Biochemist: How does a nanobody grip a site where small nonpolar side chains and exposed backbone lie among charged residues? The target is a bacterial DUF305 domain-containing protein.

Its sequence is: MHFMAGMIGHHAQAIAMAGWAPTHGASQAVRVLCERIVVAQTDEIAMSQRWLREHGEYVPPADPRGHIMQGMDQPMLMPGMLTPAQMAQLDSARGTNFDRLFLTDMIQHHQGAITMVQQLLAVPGAAQDGPVFRFASDVNADQTTEINRMKLMLDNLKQGSSQ

The starting nanobody, numbered sequentially along its chain, is: QVQLQESGGGLVQAGGSLRLSCAASGHISRNGVMGWFRQAPGKEREFVGAIWLVLGSTSYADSVKDRFTISRDNAKNTVYLEMNNLKPEDTAVYYCAALKAFSLDTDRPESYDYWGQGTQVTVSS

Predicted complex (target, then binder):
Amino acid sequence: MHFMAGMIGHHAQAIAMAGWAPTHGASQAVRVLCERIVVAQTDEIAMSQRWLREHGEYVPPADPRGHIMQGMDQPMLMPGMLTPAQMAQLDSARGTNFDRLFLTDMIQHHQGAITMVQQLLAVPGAAQDGPVFRFASDVNADQTTEINRMKLMLDNLKQGSSQ
Amino acid sequence: QVQLQESGGGLVQAGGSLRLSCAASGHISRNGVMGWFRQAPGKEREFVGAIWLVLGSTSYADSVKDRFTISRDNAKNTVYLEMNNLKPEDTAVYYCAALKAFSLDTDRPESYDYWGQGTQVTVSS
């Protein structure tokens, strides 16, 4: 329950970060990555929202500021999420500086999602629901693959800069 | 190039309801923002609410929270403002605004790229 709800705000922030790429001078490689992130994580938000509704659970808004608990207005930061200051810094970056900061921040953000999956799987019986287990497994696999790709992209940027 | 056209304004008695529409012509990125602002005579434009188009989530000014609701119809490229339990202090010209890029600063009029012409809402006591 908490896991599915927490992923909605977590993913909403990733979509916000990726949404800056077309207007912030991102490289073509980063823009392509960001399009994939937006599509995949929008689908995962929809899946999370559908699961919560079908189980009569609270469905938080897809708020990029964080998780909105039932009956509250204030967002909470989930693992790996950027603070408002970090989001402002990313929003102000352009060109190669945007690429470097985006990759750095999105790796942190994705690592947070993996932490949330690990926390879920550490709870006895938490993954007995087949759809929740499949969702958590998909998030873990997809985000791990994207982290590895982003680390390579970041390494290539640093090597290019030193030349 | 984006053009915004508000409609649905008019005269309504206090406690009544009204729905405003904002039709956009031209392309607004799915990462964009649509906002509603209002301006009473002699006052500055005031944030009413906004919707992040890709996410579908909304935020509102405290003064209208729980009375106003923003929704969208992406097929019609249109955003709505449902106003319930209207009060005389809601009387203003209501403006639709659009941001082409994603922004967290949805409540700042200076952040928006495009503006509609406005539609008058008058709430009688």
């Amino acid at each position: 329950m908490h896991f599915m709800a927490g992923m909605i705000g977590h993913h909403a922030q990733a979509i916000a970060m990726a949404g800056w790429a077309p207007t912030h001078g991102a490289s073509q490689a980063v823009r392509v990555l960001c399009e994939r992130i937006v599509v995949a994580q929008t689908d995962e938000i929809a899946m999370s929202q559908r699961w919560l509704r079908e189980h009569g659970e609270y469905v938080p808004p897809a708020d990029p500021r964080g998780h909105i608990m039932q009956g509250m207005d204030q967002p909470m930061l989930m693992p790996g999420m950027l603070t408002p200051a970090q989001m402002a810094q990313l929003d102000s970056a352009r060109g190669t500086n945007f690429d470097r900061l985006f990759l750095t921040d999105m790796i942190q953000h994705h690592q947070g999602a993996i932490t949330m999956v690990q926390q879920l799987l550490a709870v006895p019986g938490a993954a007995q629901d087949g759809p929740v287990f499949r969702f958590a497994s998909d998030v873990n696999a997809d985000q791990t693959t994207e982290i590895n790709r982003m680390k390579l992209m970041l390494d290539n940027l640093k090597q290019g800069s030193s030349q | 190039q984006v053009q915004l056209q508000e409609s649905g304004g008019g005269l309504v008695q206090a406690g009544g309801s009204l729905r405003l529409s904002c039709a956009a012509s031209g392309h607004i990125s799915r990462n964009g923002v649509m906002g509603w602002f209002r301006q009473a005579p002699g006052k500055e434009r005031e944030f009413v609410g906004a919707i992040w188009l890709v996410l579908g989530s909304t935020s509102y000014a405290d003064s209208v929270k729980d009375r106003f609701t923003i929704s969208r119809d992406n097929a019609k490229n249109t955003v709505y403002l449902e106003m319930n339990n209207l009060k005389p202090e809601d009387t203003a010209v209501y403006y639709c605004a659009a941001l082409k890029a994603f922004s967290l600063d949805t409540d700042r009029p200076e952040s928006y790229d495009y503006w509609g012409q406005g539609t008058q809402v008058t709430v009688s006591s």

Structural biologist: It has to fit the nonpolar surface while satisfying the polar groups it covers. Every structure and outcome here is a computational prediction, not an assay result.

Biochemist: Is the nanobody expected to keep, gain or lose binding with Val54 to Ile, Leu55 to Val and Phe102 to Asp?

Structural biologist: Likely to lose it. Originally, Val54 and Leu55 in CDR2 share the target's Ile15, while Phe102 in CDR3 lies against target Ala16, Trp20 and Pro64. Aspartate may suit that nonpolar patch poorly, but the variant has no reliable pose to confirm this.

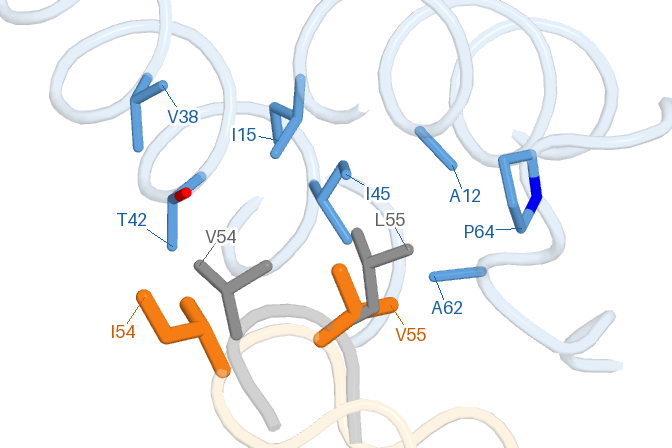
Leu55 to Val and Val54 to Ile are overlaid on the earlier pose, with old side chains gray, new ones orange, and target residues including Ala12, Ile15 and Pro64 blue. Throughout, dashed lines are the polar contacts of just the one model drawn; the text counts only contacts that most of the models share.

Biochemist: Do Arg30 to Asn, Val54 to Thr and Phe102 to Leu hurt binding?

Structural biologist: Yes, predicted binding falls. Arg30 in CDR1 forms a salt bridge with target Glu35, which neutral asparagine cannot reproduce, and threonine would bring a hydroxyl to target Ile15. The new contacts are uncertain.

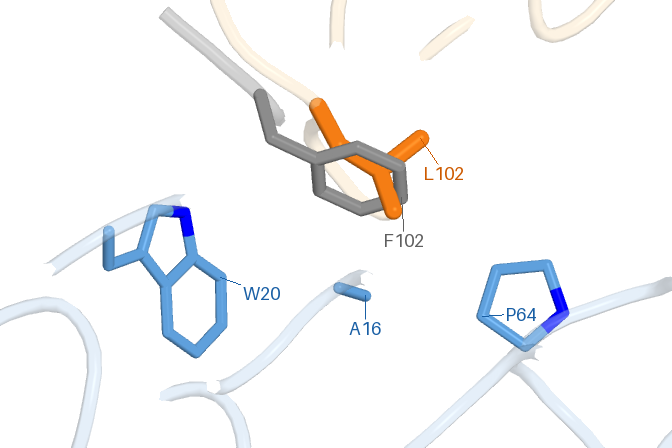
Phe102 to Leu is shown beside target Ala16, Trp20 and Pro64.

Biochemist: Is a design with Leu55 to Trp, Phe102 to Leu and Ser103 to Met a downgrade?

Structural biologist: Yes, a predicted downgrade, with no dependable placement. Leu55 fits among target Ala12, Ile15, Ala62 and Pro64, where an indole may be too bulky. Ser103 only grazes target Trp20, so it has little to lose.

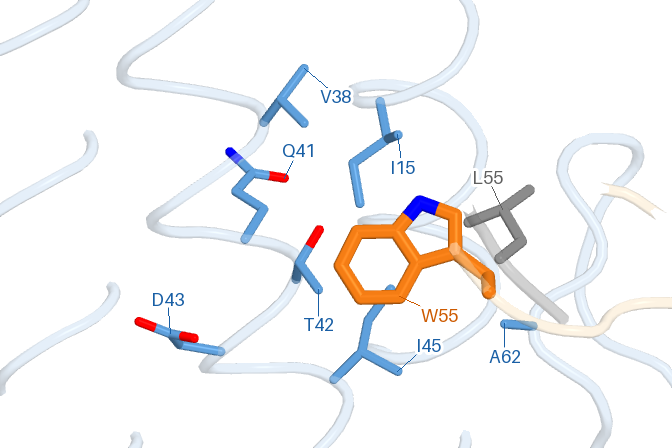
Leu55 to Trp is overlaid on the earlier pose near target Ile15, Thr42 and Ile45.

Biochemist: What should happen to binding with Leu55 to Glu, Ala101 to Arg and Phe102 to Ser?

Structural biologist: It likely weakens. The geometry is unresolved, but charges replace Leu55's nonpolar contacts and Ala101's contact with target Thr23, and serine cannot cover what a phenyl ring does.

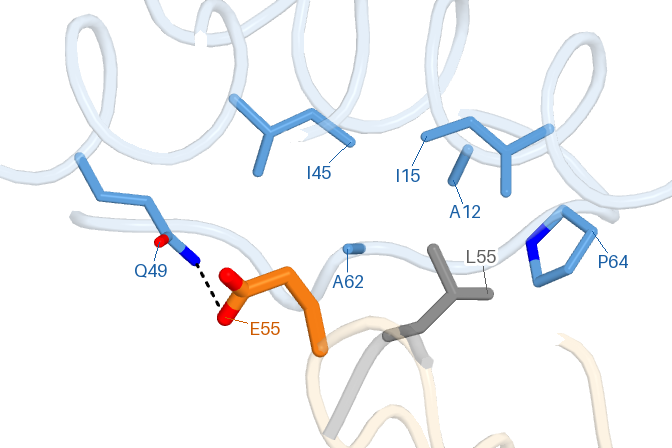
Leu55 to Glu appears among target Ala12, Ile15, Ala62 and Pro64.

Biochemist: Is there harm in Val54 to Ala, Leu55 to Gln and Phe102 to Leu?

Structural biologist: Yes, computed binding suffers, and no clear pose emerges. One partner of target Ile15 shrinks and the other turns polar, plausibly leaving it poorly covered.

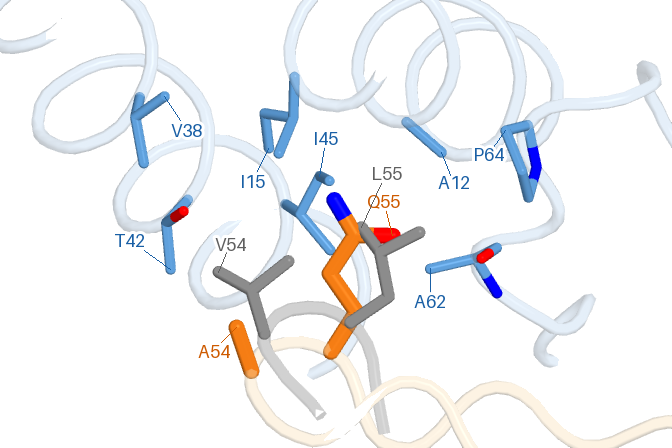
Leu55 to Gln and Val54 to Ala are superimposed on the earlier pose near target Ala12 and Ile15.

Biochemist: Would Trp52 to Ser, Ser57 to Thr and Phe102 to Leu be a step down?

Structural biologist: Yes, as modelled. Trp52 and Phe102 both touch target Pro64, and aromatic faces pair well with proline rings. Removing both may be the cost, though the new arrangement is unknown.

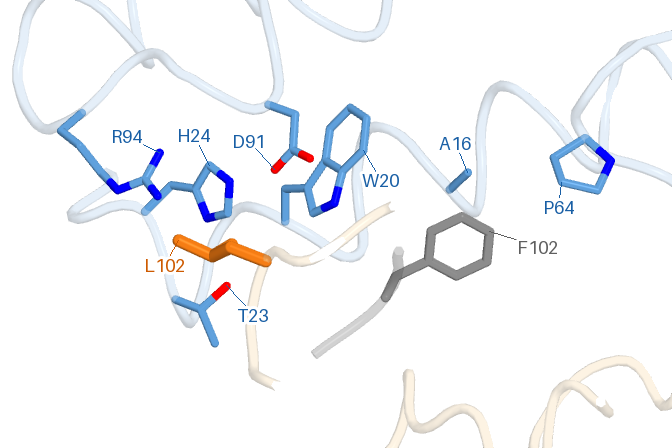
Phe102 to Leu is laid onto the earlier pose beside target Ala16, Trp20 and Pro64.

Biochemist: Which way should binding go with Asn31 to Gly and Ser57 to Asp?

Structural biologist: Likely down. Asn31 rests on target Gly19, and Ser57 hydrogen-bonds to the backbone of target Ala62. Lacking a trustworthy pose, I can only suggest that glycine forfeits packing and that aspartate cannot stand in for a hydroxyl donor.

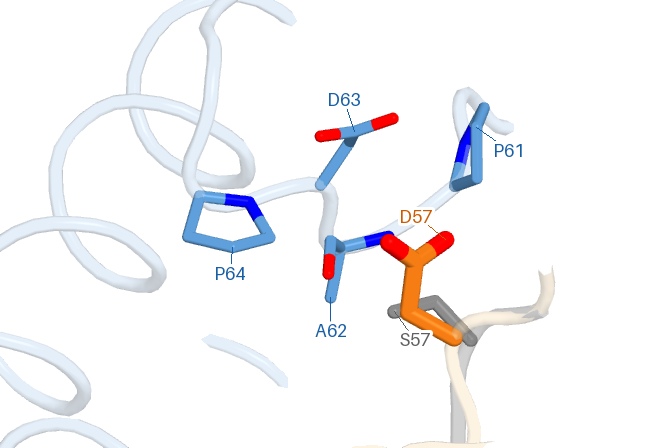
Ser57 to Asp is overlaid on the earlier pose near target Ala62 and Asp63.

Biochemist: Do Arg30 to Met and Trp52 to Phe impair binding?

Structural biologist: Yes, in the prediction. Methionine has no charge to offer target Glu35, and the smaller ring may cover target Pro64 less well. Neither can be placed with confidence.

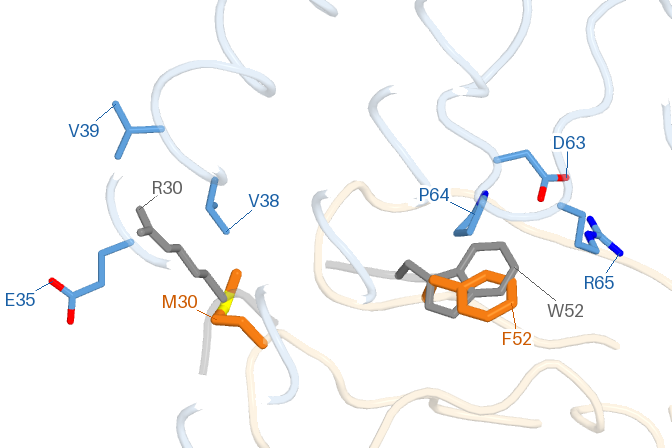
Trp52 to Phe and Arg30 to Met appear with target Glu35, Val38 and Pro64.

Biochemist: Should Arg30 to Gln, Ser57 to Thr and Phe102 to Leu count as a downgrade?

Structural biologist: Yes, a computed downgrade, with uncertain contacts. Glutamine gives up the ion pair with target Glu35, and threonine's methyl might crowd the hydrogen bond to target Ala62.

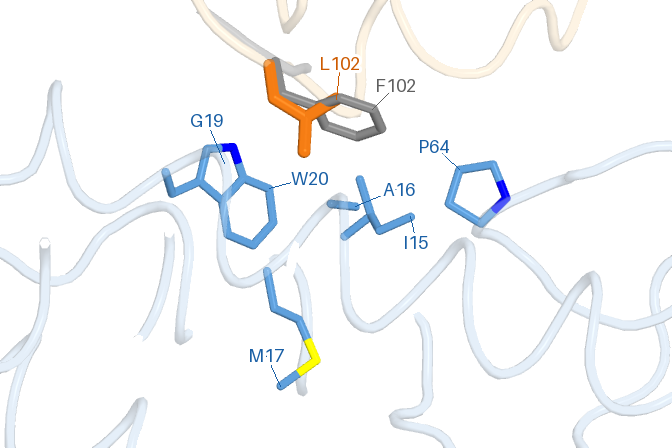
Phe102 to Leu is superimposed on the earlier pose near target Ala16, Gly19 and Trp20.

Biochemist: Is binding kept, gained or lost with Arg30 to Lys and Leu55 to Gly?

Structural biologist: Some is likely lost. Lysine keeps the charge but may meet target Glu35 less well, while glycine removes the side chain covering target Ala12 and Ile15. No firm pose distinguishes these explanations.

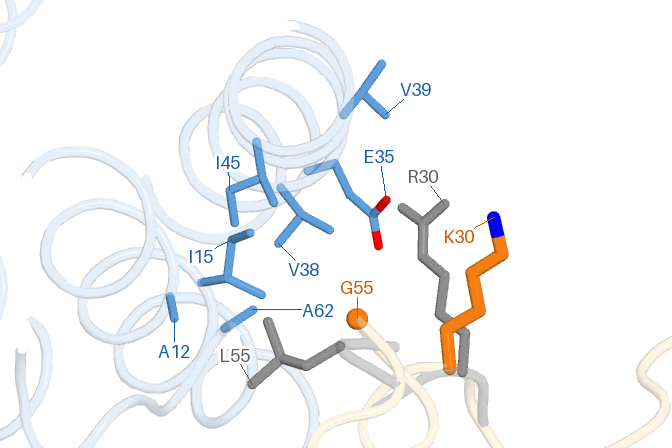
Leu55 to Gly and Arg30 to Lys are overlaid on the earlier pose near target Ile15 and Glu35.

Biochemist: Do Arg30 to Ala, Trp52 to Tyr and Phe102 to Leu hurt?

Structural biologist: Yes, weaker binding is expected. The bridge to target Glu35 goes and both rings on target Pro64 change, though what replaces those contacts is unclear. The starting nanobody remains the running best.

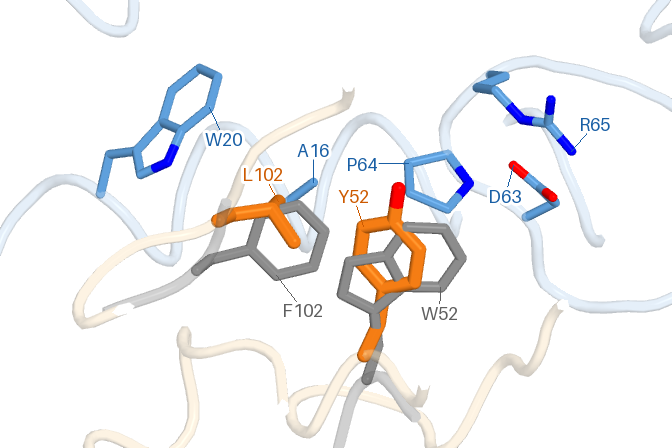
Phe102 to Leu and Trp52 to Tyr appear beside target Ala16, Trp20 and Pro64.

Biochemist: Is Val54 to Ile with Asp105 to Phe a downgrade?

Structural biologist: No, a large predicted upgrade, and both mutations carry forward. Ile54 keeps valine's contact with target Ile15, while position 105 has no persistent contact before or after. The pose shifts: Trp52 gains target Ala12 and Ile15, and Asn31 hydrogen-bonds to the backbone of target Ala16. Leu55 and Leu104 leave target Pro64, and Ala101 eases off target Thr23. This reseating may explain the gain, but neither mutation can be credited alone.

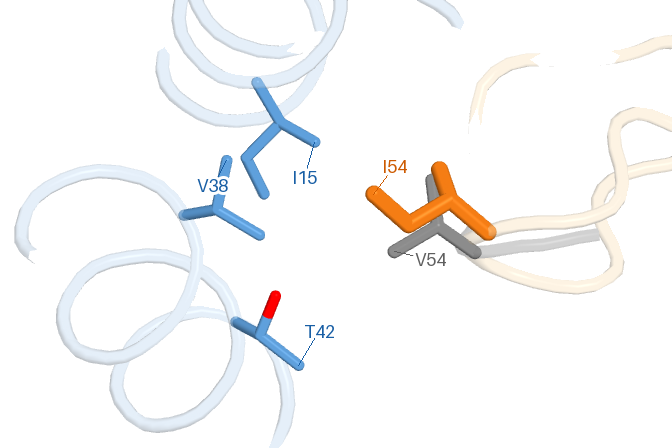
Val54 to Ile is shown with target Ile15, Val38 and Thr42.

Biochemist: From that running best, should Leu99 to Ser and Leu104 to Ile keep, gain or lose binding?

Structural biologist: They likely lose a great deal. Residue 104 moves from target Pro84 and Met87 to target Pro64 and Arg65. The shifted pose restores Leu55 to target Pro64 but undoes the new Trp52 and Asn31 contacts. Position 99 has no lasting target contact either way, so any effect may come through loop shape.

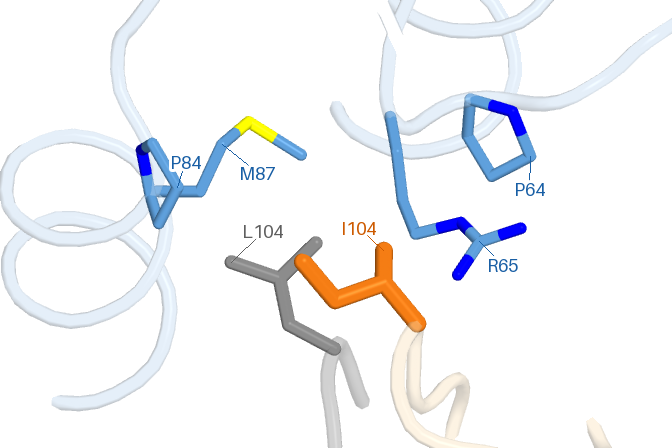
Leu104 to Ile appears among target Pro64, Arg65, Pro84 and Met87.

Biochemist: Do Arg30 to Lys, Asn31 to His and Ala101 to Leu damage binding?

Structural biologist: Yes, severely, according to the prediction. Asn31 hydrogen-bonds to the target backbone at Ala16 and Gly19, a close fit that histidine may not match. Lysine could alter the salt bridge, and leucine adds bulk where alanine merely brushes target Trp20 and Thr23. The variant's placement is unresolved.

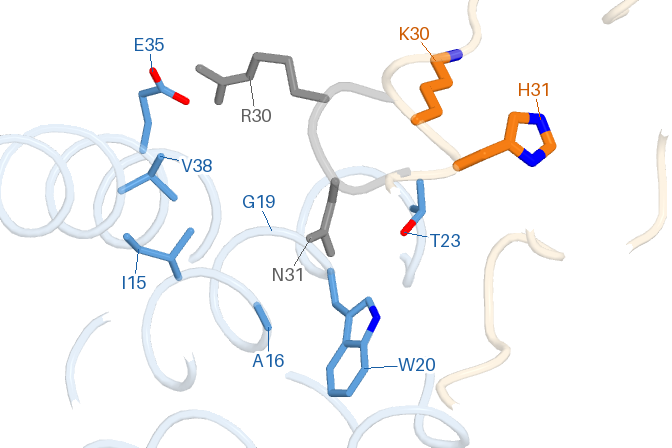
Asn31 to His and Arg30 to Lys are laid onto the earlier pose near target Ala16, Gly19 and Glu35.

Biochemist: Are Asn31 to Val and Phe102 to Trp a step backward?

Structural biologist: Yes, a large one as computed, with no credible pose. Valine's side chain cannot hydrogen-bond. Tryptophan may overfill Phe102's place against target Ala16 and Pro64, disturbing its backbone hydrogen bond to target Trp20.

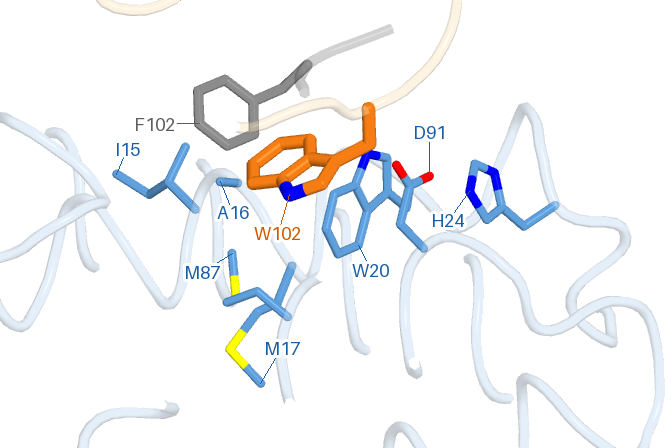
Phe102 to Trp is overlaid on the earlier pose near target Ala16, Trp20 and Met87.

Biochemist: What is expected of binding with Ser103 to Arg, Leu104 to Ile and Ser111 to Tyr?

Structural biologist: A likely gain, and all three join the running best. Where serine had no steady partner, Arg103 lies against target Asp91 and forms a salt bridge, despite nearby target Arg94. Ile104 keeps target Pro84 and Met87 and adds target Arg65, while the binder's Lys65 regains its bridge to target Asp73. Position 111 has no stable contact either way. The ion pairs plausibly help, but no mutation is isolated, and Ile104 also appears in a much poorer design.

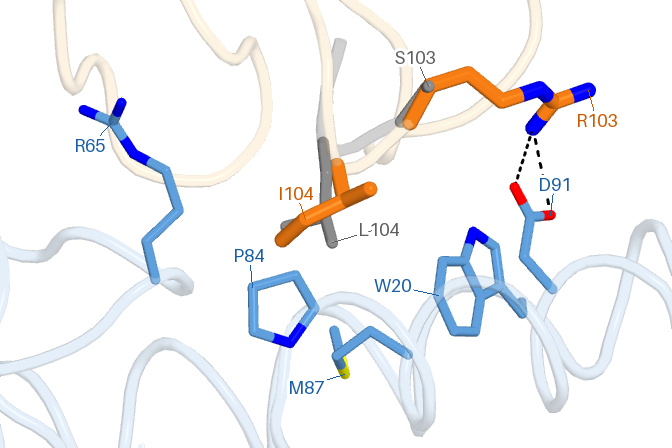
Leu104 to Ile and Ser103 to Arg appear with target Arg65, Pro84, Met87 and Asp91.

Biochemist: Do Ile54 to Arg and Phe102 to Arg hurt?

Structural biologist: Yes, predicted binding drops sharply. The old side chains cover target Ile15, Ala16, Trp20 and Pro64. Burying charges there is probably costly, although the arginines cannot be reliably located.

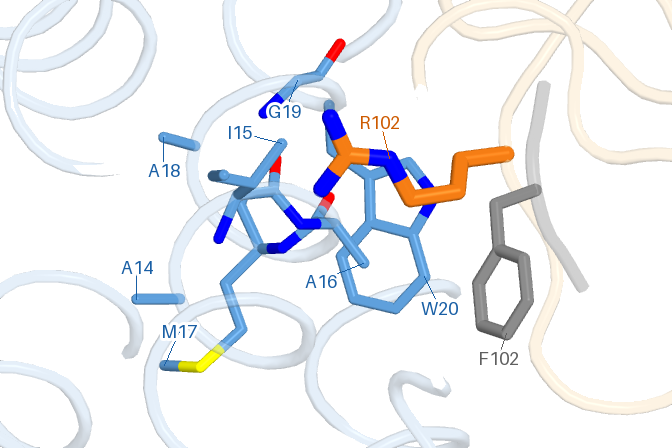
Phe102 to Arg is superimposed on the earlier pose near target Ile15, Ala16 and Trp20.

Biochemist: Would Arg30 to Ala, Leu55 to Glu and Ser57 to Gly downgrade the running best?

Structural biologist: Yes, greatly, as modelled. They remove side chains that engage target Glu35 and Val38, cover target Ala12 and Ile15, and hydrogen-bond to target Ala62. Without a settled pose, I cannot apportion the loss.

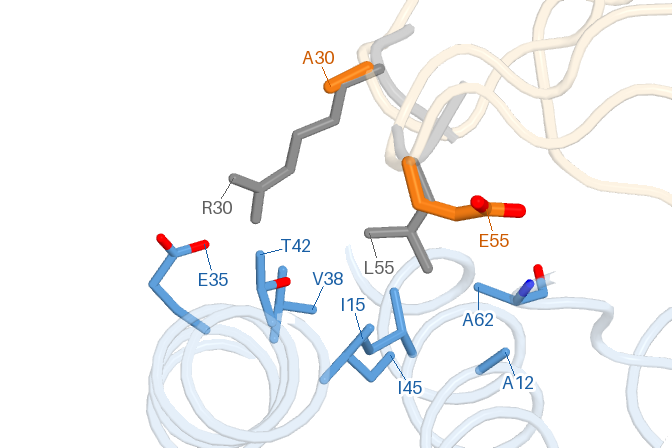
Leu55 to Glu and Arg30 to Ala are overlaid on the earlier pose near target Ala12, Ile15 and Glu35.

Biochemist: Which design is best overall?

Structural biologist: The one carrying Val54 to Ile, Ser103 to Arg, Leu104 to Ile, Asp105 to Phe and Ser111 to Tyr. It is predicted to bind far better than the start, with a confidently modelled interface.

Its sequence is: QVQLQESGGGLVQAGGSLRLSCAASGHISRNGVMGWFRQAPGKEREFVGAIWLILGSTSYADSVKDRFTISRDNAKNTVYLEMNNLKPEDTAVYYCAALKAFRIFTDRPEYYDYWGQGTQVTVSS

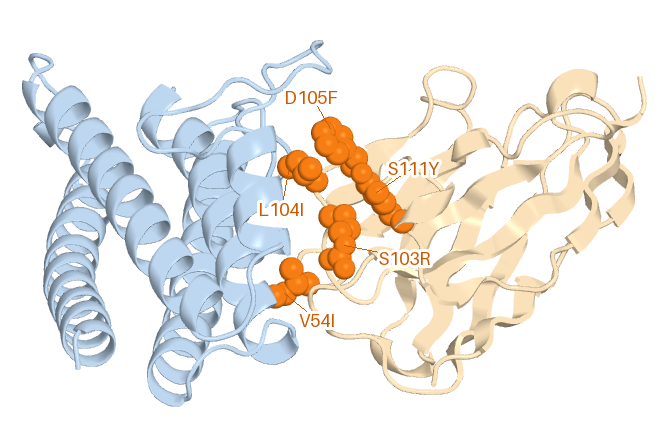
The whole final complex shows the target in pale blue and the binder in pale orange, with side chains that differ from the start as orange spheres.

Biochemist: So what does this target want from a binder?

Structural biologist: The predictions favor a nonpolar core: aromatic Trp52 and aliphatic Ile54 and Leu55 around target Ile15, Phe102 against target Ala16, Trp20 and Pro64, and an aliphatic residue at 104 on target Pro84 and Met87. Around it, they favor small hydrogen-bonding side chains, Asn31 and Ser57, for the target backbone. Positive Arg30, Lys65 and Arg103 pair with target Glu35, Asp73 and Asp91, respectively. Phe105 and Tyr111 accompany gains, but contacts do not explain their roles.

Because the mutations come in groups, individual preferences remain inferences. Still, the predictions disfavor designs that put charge at 54, 55 or 102, replace the rings at 52 or 102, or give up Arg30's salt bridge or the hydrogen bonds from Asn31 and Ser57.